The target is fructose-bisphosphatase from flowering plants (Mesangiospermae).

Target sequence: MTNEIILSSLQSSGKVAVVASEENDLPVWLCDDGPYVVVTDPLDGSRNIEVSIPTGTIFGIYDRLVELDQLPVEEKAQLNSLQSGSRLVAAGYVLYSSATIFCISFGAGTHGFTLDRSTGEFVLTHPSMQIPPRGQIYSVNDARYFDWPEGLKKYIDTIRQGKGQHPKKYSARYVCSLVADFHRTIIYGGVAMNPRDHLRLVYEANPLSFLAEQAGGRGSDGKTRILSIQPVKLHQRLPLFLGRMEDMLELESYGDVQQKVNPGYDV

Starting nanobody, numbered sequentially along the chain: QLQLVESGGGLVQAGGSLRLSCTASGSPLRMGWFRQGPGKEREFVAYIRVSDGKTYYADSVKGRFTISRDNAKNTLYLQMNSLKSEDTAVYYCAAVVTYSLRIILVWGKGTRVTVSS

Predicted starting complex, target first:
Amino acid sequence: MTNEIILSSLQSSGKVAVVASEENDLPVWLCDDGPYVVVTDPLDGSRNIEVSIPTGTIFGIYDRLVELDQLPVEEKAQLNSLQSGSRLVAAGYVLYSSATIFCISFGAGTHGFTLDRSTGEFVLTHPSMQIPPRGQIYSVNDARYFDWPEGLKKYIDTIRQGKGQHPKKYSARYVCSLVADFHRTIIYGGVAMNPRDHLRLVYEANPLSFLAEQAGGRGSDGKTRILSIQPVKLHQRLPLFLGRMEDMLELESYGDVQQKVNPGYDV
Amino acid sequence: QLQLVESGGGLVQAGGSLRLSCTASGSPLRMGWFRQGPGKEREFVAYIRVSDGKTYYADSVKGRFTISRDNAKNTLYLQMNSLKSEDTAVYYCAAVVTYSLRIILVWGKGTRVTVSS
């Protein structure tokens, strides 16, 4: 499985003190001498495999908090994994689609690479990515329209009529693959919206928000900058909105955009 | 910013009991007790997760020491029973807090516990 391959590779590197994975209930302590902390969603959108919709890997990297080394191993592993996204030193994703895309930032811009299958090498194809200043795309699962708060309904109604701050009618795109919807958003602009309390702060929202900020964008839960949120649980969930700064400020100005009713899906 | 004020140290006979207190200002994520004996490195004693009350103990104190917290007073306690001479140390209250979006460990000044034979 992808998680086992990632864990094995991280352990053999000797550089990683702890890894926190979507697929593990608790962080895994790897190397006592490792200077780094890795958070990862090894196979984001795994249900999409059966229907040939893109999947991805998401990761974030932190410096180890050496001041916590005196704590019991369970606690230092957990607390190292609960750093806010503002402390990220790197983040990235791999998109598994018709092309394999590797997108990464070390805090000096967001850069996209494409796998050249003839050589087996990743080629820099999208240097210094910038989310377009104003998009014409909105992305949301509208199955729960009647559960949406009034702010979100008004925002979406406004932008699809061309009555927002950007005077163009927005078109809908929703792939239902977080990494794919984000990759489209970074390149074409617009707003990717996940208004219900579902996506994971630590290994989904934080890495993608870091990449967005390094490309002129913002990650938001609808009112708060994602990277400023202090995680309290490894697997905690929240709403996630991603896009160019200007579109995100407009969305946040509606105030009441978080879906408060969060029923499970039976699919 | 976070201030930790310990109290309750003193001299006690072996087999006796003592209760340490630590009052914290603010809202720590974790609180605990460490100790440093003569000529030794500082070592973990007991720890409590503030959100759900989960506790952890060093093997050397399990069954003898009990950590607890009064949420209303924001006060941490360490009840020390069946004290031994090797428990002689300076006991430090410690807290895990967030400062400027960084998780840090903050220490109290310590309170001395001496266990006589």

All structures and binding outcomes here are computed predictions, not measurements.

The first mutant carries R30K. Binder R30 forms a salt bridge with target E75, hydrogen-bonds to Q78 and rests against L79. Modelled in complex with the target, the mutant is a far weaker binder than the starting design, and it cannot be placed reliably. Lysine keeps the positive charge, so the site probably also needs arginine's reach and its several hydrogen-bond donors.

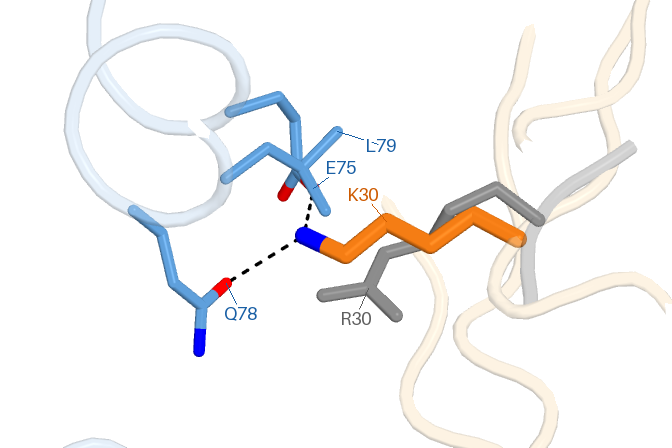
R30K is shown with the old side chain in gray, the new one in orange, and target E75, Q78 and L79 in blue. Only one of the repeated predictions is pictured each time, with dashes for its possible hydrogen bonds; the text follows the consensus of the predictions, so the two can differ.

R102S replaces an arginine that pairs with target E67 but also lies against the like-charged R87. Predicted recognition of the target is about equal to that of the starting design. The serine only grazes R87, and binder T98 loses its hydrogen bond to target Q230. Relief of repulsion may offset the lost interactions.

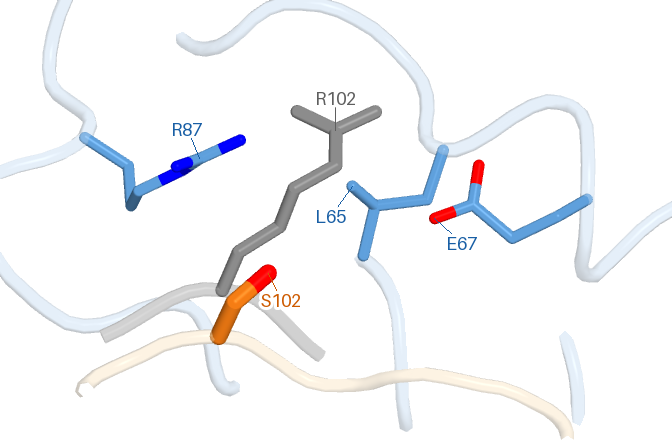
R102S is shown with target L65, E67 and R87.

L101N changes a leucine that touches target S228 and makes a backbone hydrogen bond to S84. Mutant and starting design are predicted to bind about equally. The asparagine merely brushes target S84, S86, R87 and S228, while binder R102 gains contact with target L65. Leucine itself seems dispensable here.

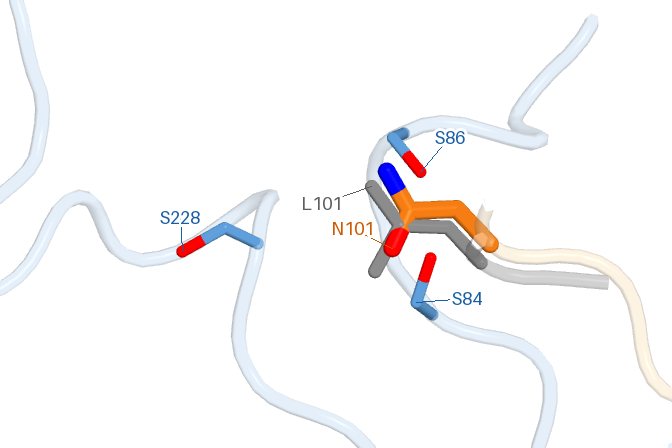
L101N is shown with target S84, S86 and S228.

L101Y puts an aromatic ring in place of the same leucine, beside target S84 and S228. The mutation seems to do little to computed binding. Tyrosine keeps the S228 contact without the backbone hydrogen bond, suggesting that this bond contributes little.

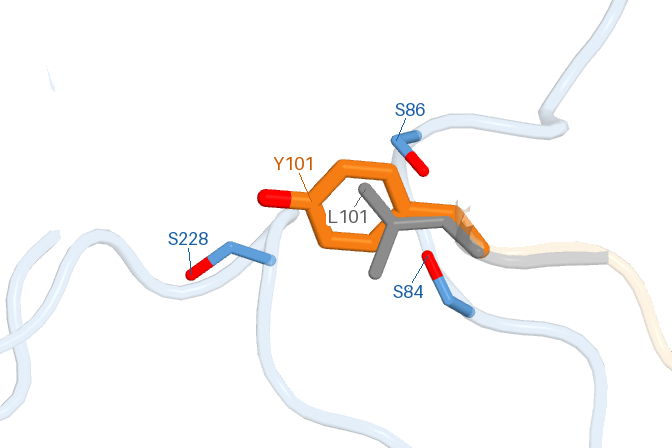
L101Y is shown with target S84, S86 and S228.

Y47K replaces a ring that lies against target L71 and E75. It appears to compromise predicted binding severely. The lysine forms a salt bridge with E75 but loses L71. A new charge pair probably cannot repay the loss of a broad nonpolar surface, particularly as binder R30 and R49 already engage that glutamate.

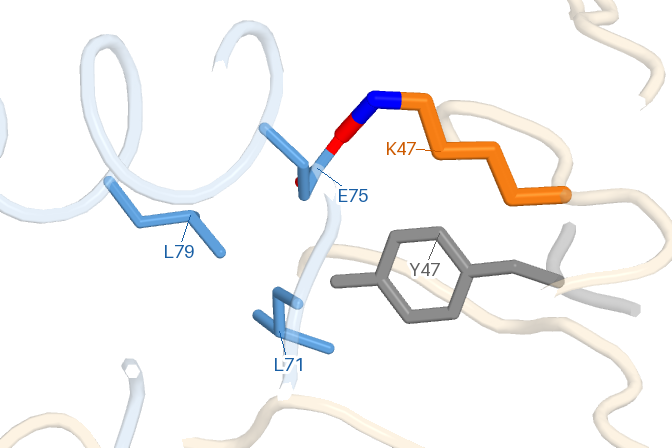
Y47K is shown with target L71, E75 and L79.

R30Y, still made on the starting design, exchanges the arginine that meets target E75, Q78 and L79. The modelled mutant is a much weaker binder, with no dependable placement on the target. Taken with the lysine result, this suggests that neither bulk nor charge alone substitutes for arginine's guanidinium group.

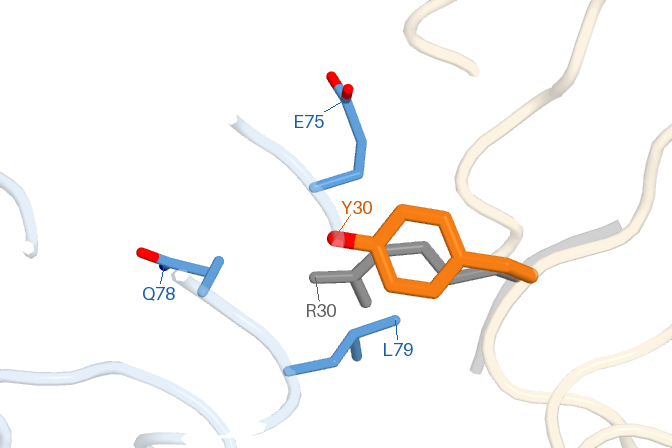
R30Y is shown with target E75, Q78 and L79.

T98I replaces a threonine that hydrogen-bonds to target Q230. Predicted recognition improves, and the mutant becomes the best design so far. Isoleucine nestles against Q230, while binder Y47 and Y56 gain contact with target P72, and binder R30 adds packing against target E75. A closer fit across the interface may outweigh the lost hydrogen bond.

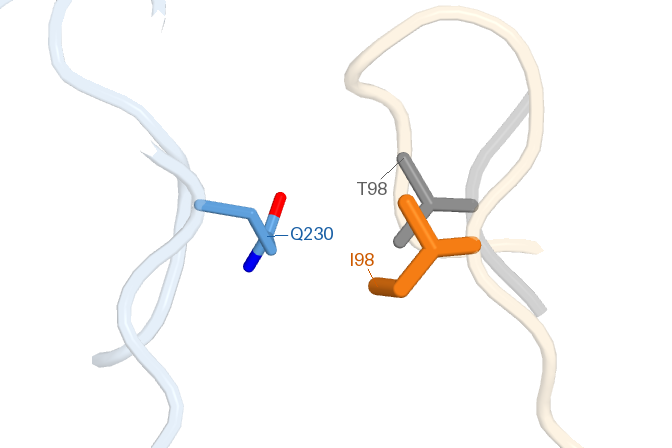
T98I is shown with target Q230.

With T98I carried forward, R102E reverses the charge of the arginine lying against target R87. The mutant is expected to bind about as well as the best design so far, and is not kept. The glutamate forms a salt bridge with R87 but sits near the acidic target E67. Between these opposite charges, either sign probably meets both attraction and repulsion.

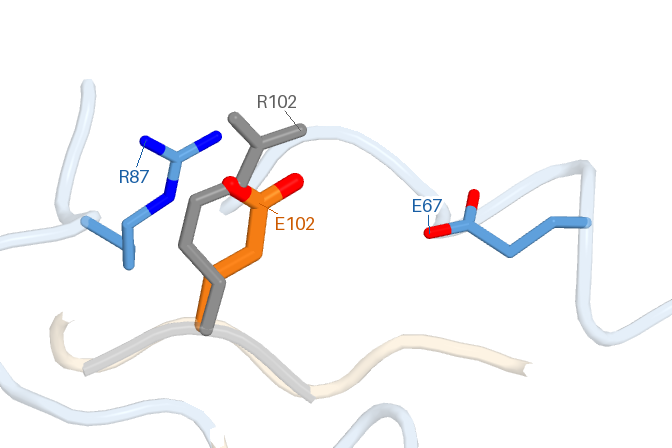
R102E is shown with target E67 and R87.

L105D alters a leucine that only skims target E67 and L68. The mutation seems to hurt predicted binding badly, and no reliable bound structure emerges. A plausible cause is that aspartate brings negative charge close to E67 and to nonpolar surface. Light contact evidently does not mean that any side chain will do.

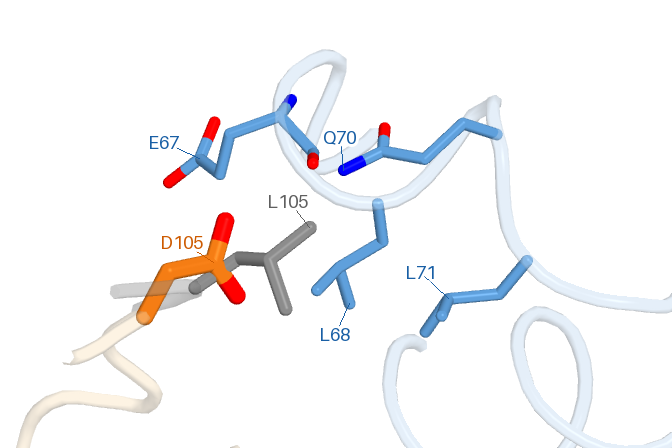
L105D is shown with target E67, L68, Q70 and L71.

L29I changes a residue with no consistent target contact. It appears to boost computed binding, and joins T98I in the best design so far. The isoleucine lightly touches target L79, binder R49 adds packing against target E75, and binder Y47 loses target P72. These small shifts do not clearly explain the gain.

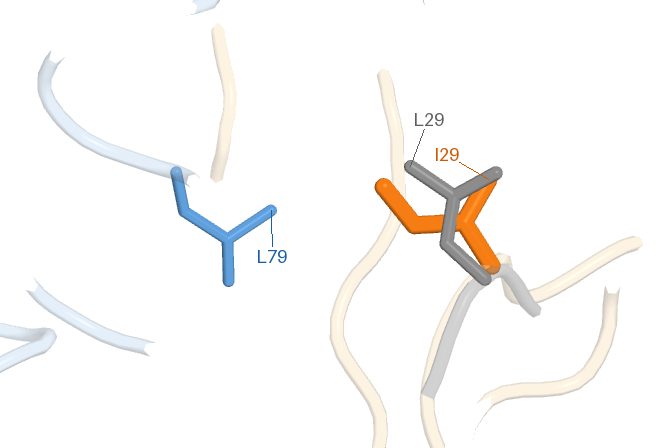
L29I is shown with target L79.

The next mutant combines L101G and R102E. The leucine contacts target S228 and makes a backbone hydrogen bond to S84, and the arginine lies against target R87. In the modelled complex, the mutant is a weaker binder than the best design so far. Glycine scarcely reaches S84 and R87, the glutamate touches R87 without a salt bridge and sits near target E67, and binder Y47 loses a hydrogen bond to target E75. R102E was neutral in an earlier background, so added loop flexibility from glycine is a possible cause, but this mutant does not separate the two.

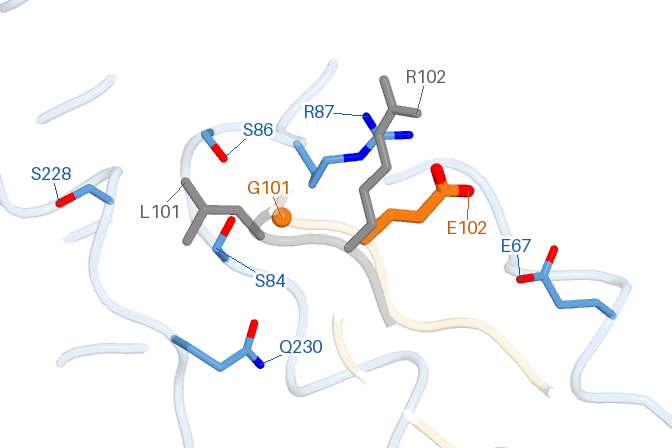
L101G and R102E are shown with target E67, S84, S86, R87, S228 and Q230.

Y47K and R49H are also made together. Binder Y47 touches target L71 and E75 and, in this background, hydrogen-bonds to E75; binder R49 forms a salt bridge with E75 and a hydrogen bond to target Q78. Predicted recognition is far poorer than in the best design so far. Lysine again trades L71 for a salt bridge with E75, and histidine hardly reaches E75 or Q78. Binder R30 and K54 also lose their bonds to target Q78 and E74, respectively. Y47K was damaging alone, so the share due to R49H is unknown.

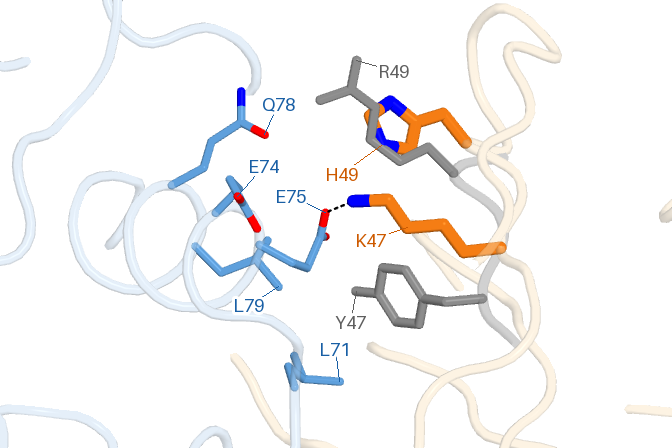
Y47K and R49H are shown with target L71, E74, E75, Q78 and L79.

R49Y changes only the arginine at position 49, with its links to target E75 and Q78. The mutant is predicted to bind far more weakly than the best design so far. Tyrosine hydrogen-bonds to both residues but cannot form the salt bridge, and binder R30 loses packing against target E75 and L79. Hydrogen bonds alone seem unable to replace the charged arginine.

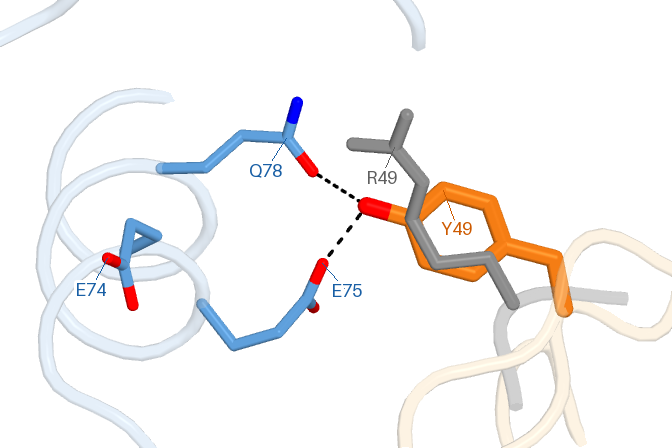
R49Y is shown with target E74, E75 and Q78.

Y47F and S51D are added together to the design carrying L29I and T98I. The tyrosine lies against target L71 and E75 and hydrogen-bonds to E75, whereas the serine has no lasting target contact. The pair seems to help predicted binding, and both are kept. Phenylalanine gives up the hydrogen bond but touches target L71, P72 and E75. Binder D51 makes no lasting contact either, and binder Y56 loses its hydrogen bond to target E74. The ring at position 47 probably matters more than its hydroxyl, though neither mutation can be credited alone.

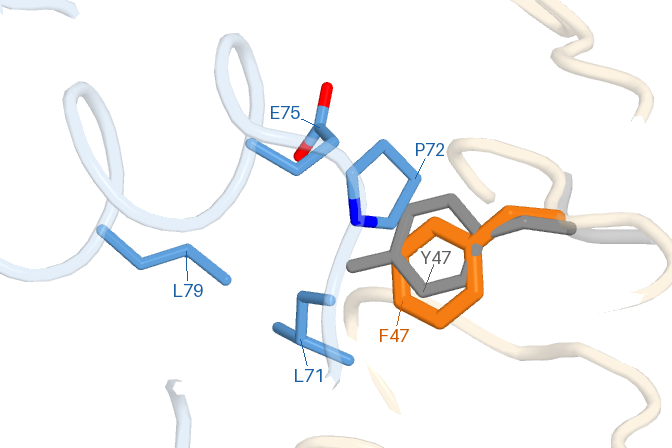
Y47F is shown with target L71, P72, E75 and L79.

The best design overall carries L29I, Y47F, S51D and T98I. It is predicted to bind far better than the starting nanobody, with a confidently modelled interface.

Final sequence: QLQLVESGGGLVQAGGSLRLSCTASGSPIRMGWFRQGPGKEREFVAFIRVDDGKTYYADSVKGRFTISRDNAKNTLYLQMNSLKSEDTAVYYCAAVVIYSLRIILVWGKGTRVTVSS

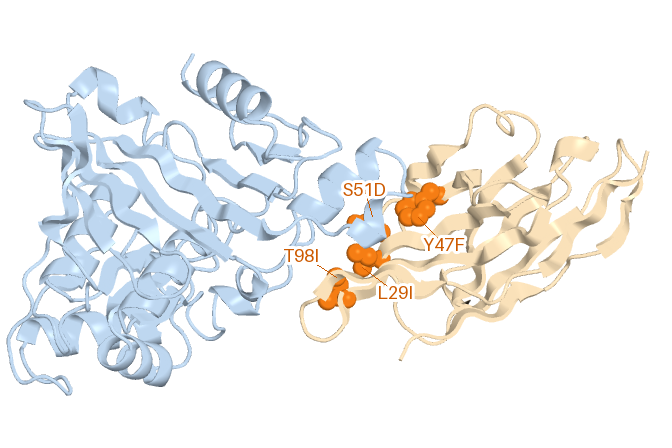
The whole final complex is shown with the target in pale blue, the binder in pale orange and the side chains that differ from the start as orange spheres.

For this target, the predictions favor a binder that meets the helical residues E75 and Q78 with arginines at positions 30 and 49, supported by an aromatic ring at 47 over target L71 and P72. They also favor isoleucine at binder positions 29 and 98, and retention of leucine at 105. Binder F34, F44, Y56, V96, I103 and W107 supply further modelled contacts, although no mutant tests them. Positions 101 and 102 tolerate the single substitutions tried, but not glycine at 101 combined with glutamate at 102. The predictions argue against replacing either central arginine, exchanging the ring at 47 for lysine, or placing an acid at 105 near target E67.